# Changing an antibody Fv against LYR motif-containing protein 2

Target, LYR motif-containing protein 2 from Neoptera: MSSKIPKNAMSLKQFMVHQEVLKLYRNFFRSLREVESPSDRQQLQKWVQADFRKYKHETDEVTIRNLIVNGERALKELRQSLALSRS

Starting Fv: VH: QVQLVQSGAEVKKPGASVKVSCKASGYESAVGYANWVRQAPRQGLEWMGMIFPFFRTKRYAQKFKDRVTMTRDTSTSTVYMELSSLRSEDTAVYYCARIDRLFFFLTIQYWGQGTLVTVSS VL: DIVMTQTPLSLSVTPGQPASISCRSSESLLDDYGVSFLYWYLHKPGQPPQLLIYLASNRYSGVPDRFSGSGSGTDFTLKISRVEAEDVGVYYCMQNFKYPLTFGGGTKVEIK

Modelled complex:
């Protein structure tokens, strides 16, 4: 899929923010691999994908930063919930 | 939009237990975190705890840890809060409150109508 | 636990005049990205609380633009540029930086 952002229009700061979003996405999916039930894992993956898809076209940096902040908090909560469910 | 409907008002004696239900409807995120917040007469809002219904994982405020139990029934999109060993100071309106999104907005924005629980001897 | 302190306890305002409510936290609510986990709610008589402001300064959808939030770290302010009759109720700040979630004591806003 080709990028809509011309290389000379994308600042280093914008690039770094996009990389943070991708890192967050990968970290969600790494954590979901720890869900033992395949059907539960697939359903959670679907919900995470839907949440990311809803905001994938967002371009306002402040809004994206707020989403990353909330997303990282949500990832922390997911990991803690997974740890508790195993004990 | 999400709608949260709580069970009706209850009158209890000291030492009893109460179980308040909160059913979500018209919604996409019934599996997101559910919070319980109460307000005693002429007092402010007090967070009691939360449940992540999908994993049945819970966080309780230390004040209520030994007396509160939060559970869920996913088939009916309902969460429950049970408070045992009731005292007169537990007289309050109990609210369930939920977030908009499963993972991106951990911001409480949907509130139930509240359930008055009166504890009197 | 993070203690949230609101001032004033009550505010009696002539319609159309501004109002300002202060909230202070006992600990910084600022995360690594420079965002404060501070929220404002309005609890109107006979209704459940409603969200006004999230992450210190962002108006929630459908909230009139006469409401604004500001501040960072430990000191926060909610301003109403022109108070209207429908703004009557108790305003609460809340932090979602650490568990347990904690609310300020509330500020009752009344019309003179």

All structures and binding effects described here were predicted by computer, and none was measured in a laboratory.

## Heavy-chain CDR3 and CDR2

The first candidate changed L to F at position H:102, F to I at H:103 and F to G at H:105. (H: and L: mark the sequentially numbered heavy and light chains; target residues have no prefix.) H:L102 had touched W47, H:F103 lay against F28, V48, A74 and L78, and H:F105 against Y55 and L67. In silico, affinity was on par with the starting design, which remained the baseline. H:F102 added L44 and V48, while H:G105 only grazed N70, so gains may have offset losses.

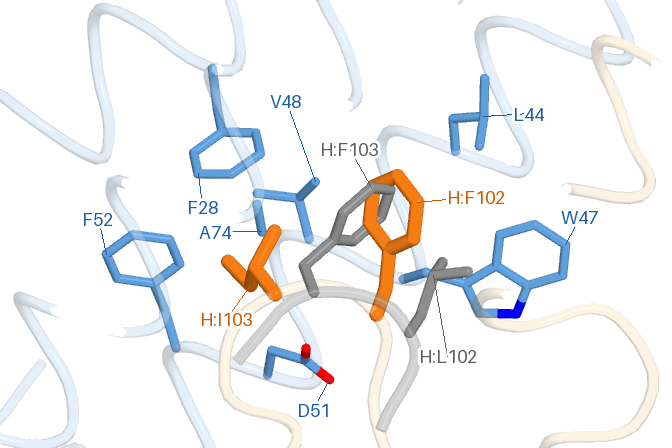
F to I at H:103 and L to F at H:102 near F28, W47 and V48, with old side chains gray, new ones orange and target residues blue. In every panel, a dashed line is a polar contact in that particular model; the discussion ignores those that don't recur across predictions.

Next came F to A at position H:52, F to L at H:55 and N to Q at L:58. H:F52 had touched S81, H:F55 spanned V35, L44, L78, S81, L82 and S85, and L:N58 brushed N66. Following these changes, the modelled complex was about equally stable. H:A52 lost contact and H:L55 kept only L78 and S81; the contacts did not explain why this was tolerated.

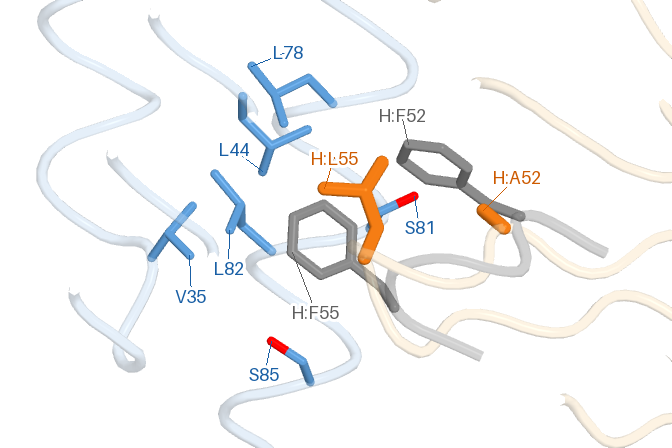
F to L at H:55 and F to A at H:52, with L44, L78 and S81.

Another candidate paired R to S at position H:101, where arginine sat near the likewise positive K54, with F to I at H:103, beside F28. Judged against the baseline, the pair conferred essentially no change in predicted binding. H:S101 hydrogen-bonded to D51, and H:I103 kept F28 and V48, suggesting that an aliphatic side chain could serve there.

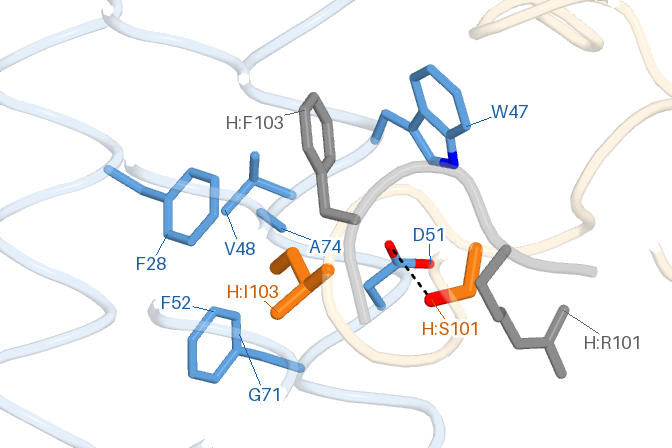
F to I at H:103 and R to S at H:101, with F28, V48 and D51.

T to H at position H:57 came with L to Y at H:102. The threonine had rested on S81, L84 and S85, the leucine on W47. Computed affinity stayed about level with the baseline. H:H57 kept only L84, while H:Y102 moved to A50 and D51, apparently an even trade.

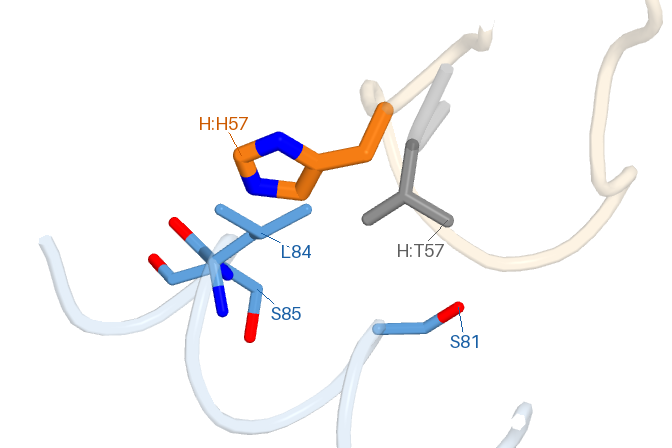
T to H at H:57, with S81, L84 and S85.

## Heavy-chain CDR1 beside W47

S to F at position H:29 was combined with V to S at H:31. H:S29 had no lasting target contact, and H:V31 touched W47. The predicted complex became more stable, and this candidate became the baseline. H:F29 still made no lasting contact, H:S31 stayed on W47, and H:F103 took over from H:L102 against that tryptophan. An effect on loop shape was possible, but the contacts offered no clear explanation.

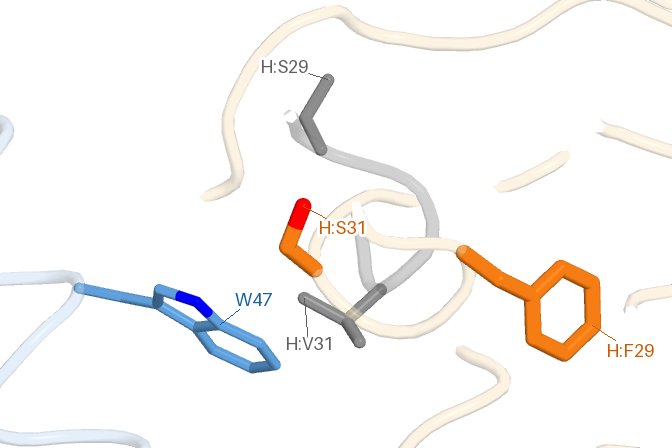
V to S at H:31 and S to F at H:29, with W47.

## Aromatic residues facing S81 and Y55

The next changes were F to Q at position H:52, F to A at H:105 and N to D at L:96. The old residues had contacted S81, Y55 and R73, respectively. Against the new baseline, the set conferred diminished predicted binding. L:D96 formed a salt bridge with R73, but both rings' contacts vanished, and H:F55 and H:T57 left S85. The lost packing may have outweighed the charge pair.

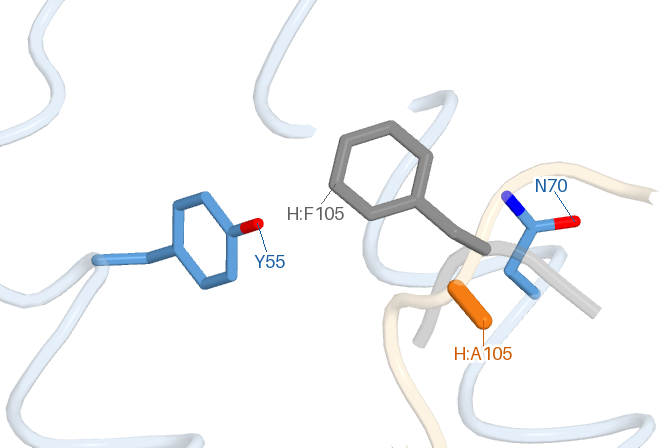
F to A at H:105, with Y55 and N70.

F to S at position H:52 was then paired with D to Y at H:100, replacing the ring on S81 and an aspartate that grazed K54. In silico, affinity declined. Neither new residue held a contact, H:F105 left Y55, and H:F55 again left S85. Since alanine at H:52 had been tolerated in another combination, losing that ring might not have been the whole cause.

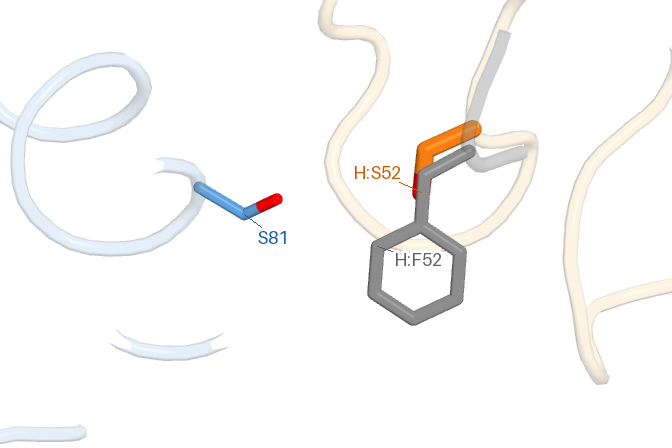
F to S at H:52, with S81.

Another candidate changed F to S at position H:104 and Y to M at L:99. H:F104 had lain against D51, F52, Y55 and L67, and L:Y99 hydrogen-bonded to E77. The modelled complex was about as stable as before. The replacements only skimmed N70 and E77, but H:F103 shifted onto F52 and G71, perhaps compensating.

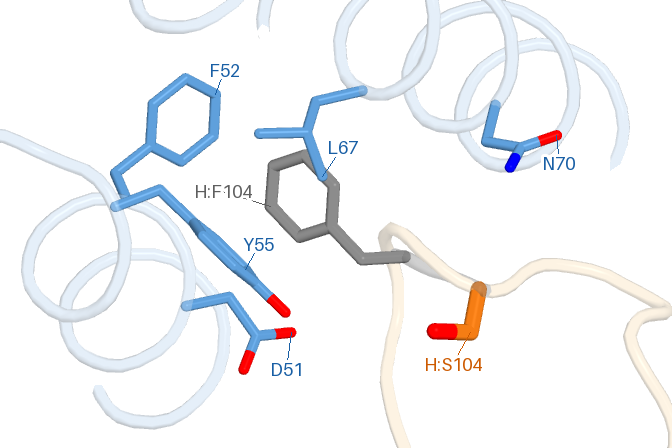
F to S at H:104, with D51, F52, Y55 and L67.

## Around V69, R73 and E77

L to F at position H:106 came with D to R at L:32 and F to L at L:37. H:L106 had touched R73 and A74, L:D32 nothing consistently, and L:F37 both V69 and R73. Together they conferred greatly improved predicted binding and entered the baseline. H:F106 additionally reached E77, as did H:M50, while L:L37 only brushed V69. L:R32 formed a salt bridge with E72, despite the nearby K23. Broader packing and the new charge pair were plausible causes, though neither was isolated.

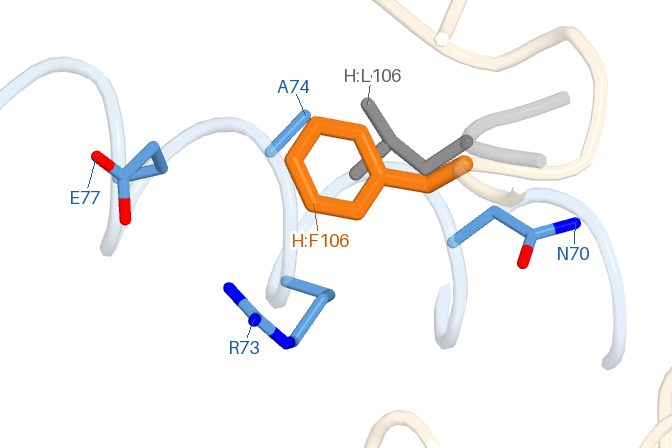
L to F at H:106, with R73, A74 and E77.

Next were R to L at position H:59 and F to T at H:105. The arginine had formed a salt bridge with E77, whereas the phenylalanine by now only grazed N70. Computed affinity fell far below the baseline. H:L59 lost contact, H:M50 left E77, and H:T105 made a backbone hydrogen bond to N70. Removing the positive partner of E77 seemed the likelier cause, although the threonine could have contributed.

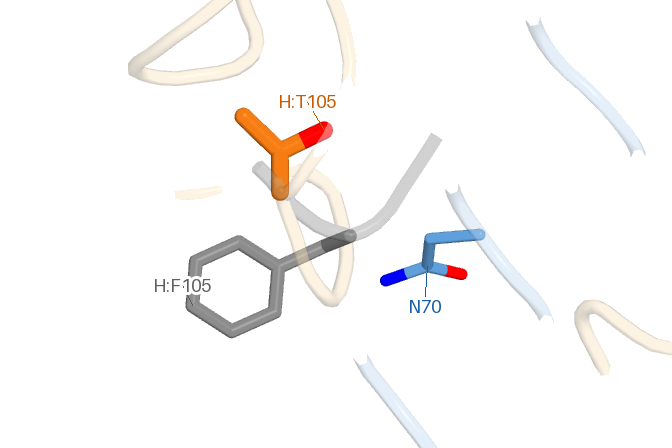
F to T at H:105, with N70.

R to Y at position H:101 accompanied D to L at L:31. H:R101 had touched W47 and formed a salt bridge with D51, and L:D31 touched V69. Afterwards, predicted stability was about the same. H:Y101 held no contact, L:L31 stayed on V69, and L:R32 gained a salt bridge with E20, possibly balancing the one lost.

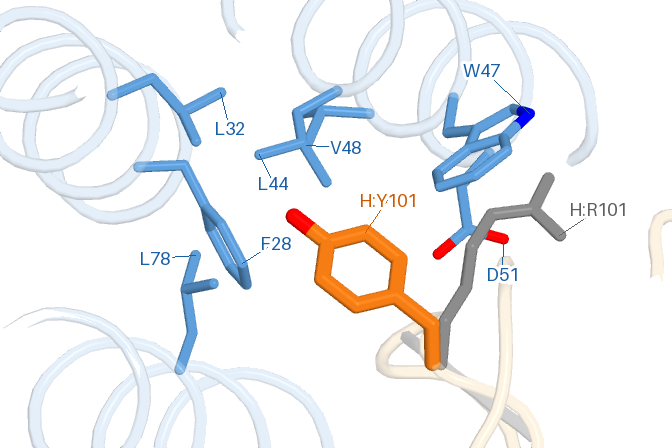
R to Y at H:101, with W47 and D51.

## The surface around L44

The following candidate changed F to W at position H:55 and T to Y at H:57. H:F55 had covered L44, S81, L82 and S85, while H:T57 hydrogen-bonded to S81 and touched L84 and S85. Compared with the baseline, the pair weakened predicted binding. H:W55 gained a hydrogen bond to D40 and H:Y57 one to E77, but both left S85 and the bond to S81 disappeared. The larger rings may have fitted less well despite reaching more residues.

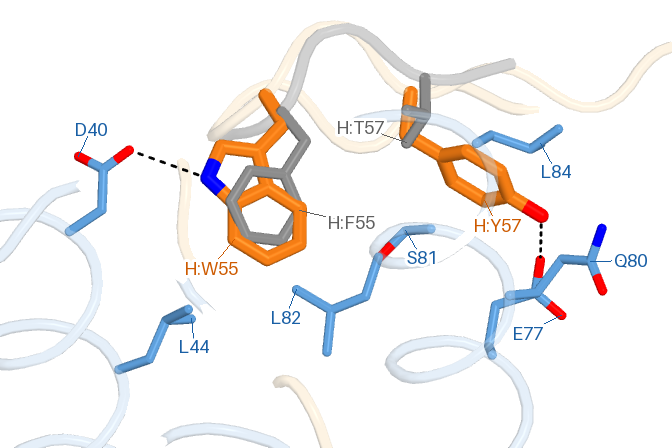
F to W at H:55 and T to Y at H:57, with D40, L44, E77 and S81.

S to T at position H:31 was tried with F to I at H:54. Both old residues had touched W47, and H:F54 also met D40, Q43 and L44. In silico, affinity declined relative to the baseline. H:T31 added Q43, but H:I54 kept only D40 and L44, and H:E28 lost its packing against W47. Isoleucine probably covered this surface less well than a flat ring.

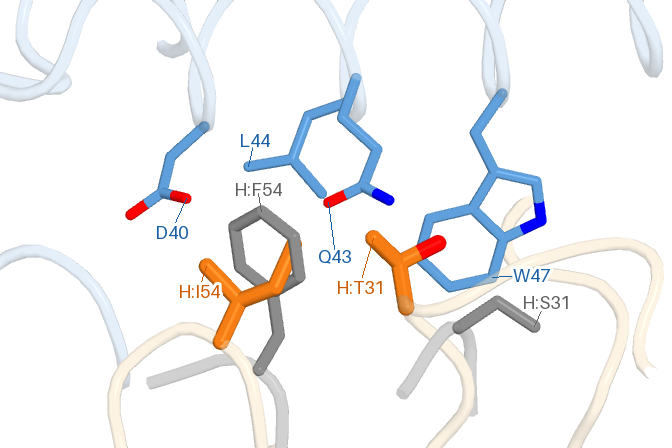
F to I at H:54 and S to T at H:31, with D40, Q43, L44 and W47.

F to I at position H:54 recurred with L to F at H:102 and F to I at H:103. H:F54 had the contacts just described, H:L102 touched D51, and H:F103 met D51, F52 and G71. The resulting complex was predicted to be less stable. H:I54 kept W47 but again lost Q43, while H:F102 and H:I103 reached F28. Those two had been tolerated in the first candidate, which pointed tentatively to H:54.

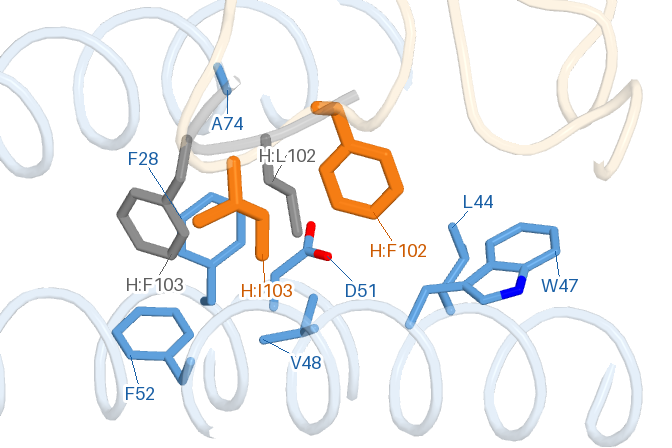
F to I at H:103 and L to F at H:102, with F28, L44, V48 and D51.

## Light-chain loops and the neighbours of E77

D to M at position L:31 was paired with Y to M at L:99. The aspartate had touched V69, and the tyrosine hydrogen-bonded to R73 and E77. Judged against the baseline, the pair conferred improved predicted binding and was carried forward. The methionines lay against V69 and E77, L:R32 gained the salt bridge with E20, and L:L37 reached R73. A nonpolar neighbour should suit V69, yet leucine at L:31 and methionine at L:99 had each appeared in candidates without a gain, so the benefit probably depended on context.

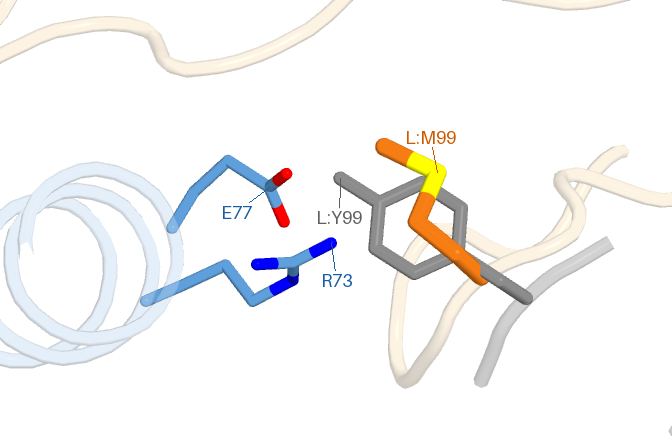
Y to M at L:99, with R73 and E77.

Y to V at position H:33 came with N to G at L:58. H:Y33 had rested on E77, and L:N58 hydrogen-bonded to N66. Computed affinity dropped below the baseline. Neither replacement kept a target contact, probably because both were too short, and either loss could have mattered.

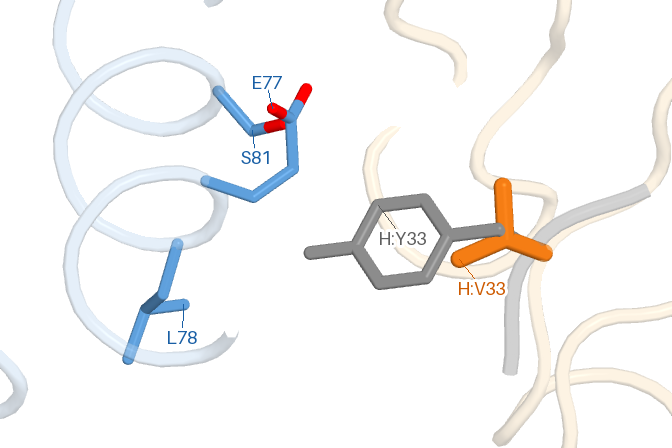
Y to V at H:33, with E77, L78 and S81.

## The whole interface

The best design was the candidate that introduced both methionines, and it was predicted to bind far better than the start, with a confidently modelled interface. It carried S to F at H:29, V to S at H:31, L to F at H:106, D to M at L:31, D to R at L:32, F to L at L:37 and Y to M at L:99.

Final Fv: VH: QVQLVQSGAEVKKPGASVKVSCKASGYEFASGYANWVRQAPRQGLEWMGMIFPFFRTKRYAQKFKDRVTMTRDTSTSTVYMELSSLRSEDTAVYYCARIDRLFFFFTIQYWGQGTLVTVSS VL: DIVMTQTPLSLSVTPGQPASISCRSSESLLMRYGVSLLYWYLHKPGQPPQLLIYLASNRYSGVPDRFSGSGSGTDFTLKISRVEAEDVGVYYCMQNFKMPLTFGGGTKVEIK

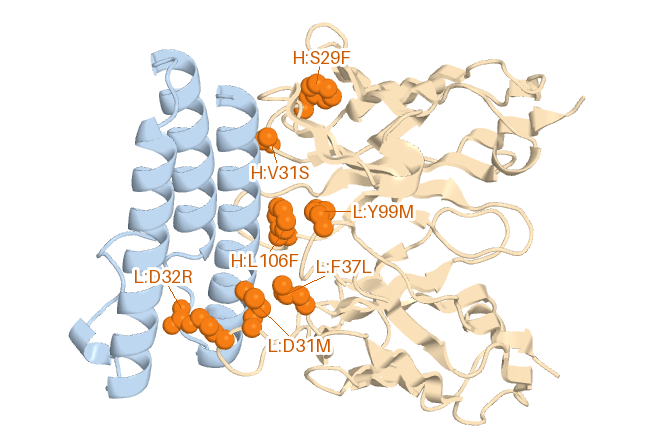
The final complex, with the target pale blue, the binder pale orange and side chains that differ from the start as orange spheres.

The predictions favored broad hydrophobic packing on the target's helices, with arginines facing its glutamates. Because changes always came in groups, each positional preference remained an inference. The favored packing came from phenylalanine at H:54 against L44 and W47, phenylalanine at H:106 against R73, A74 and E77, tyrosine at H:33 on E77, and methionines at L:31 and L:99. Either phenylalanine or isoleucine served at H:103 near F28, and H:F29 with H:S31 was favored as a pair. The arginines to keep were H:R59 opposite E77 and L:R32 opposite E20 and E72.

The predictions disfavored combinations that removed the charge at H:59, put isoleucine at H:54 or a polar residue at H:52, enlarged H:55 and H:57 together, or shortened H:33 and L:58 together.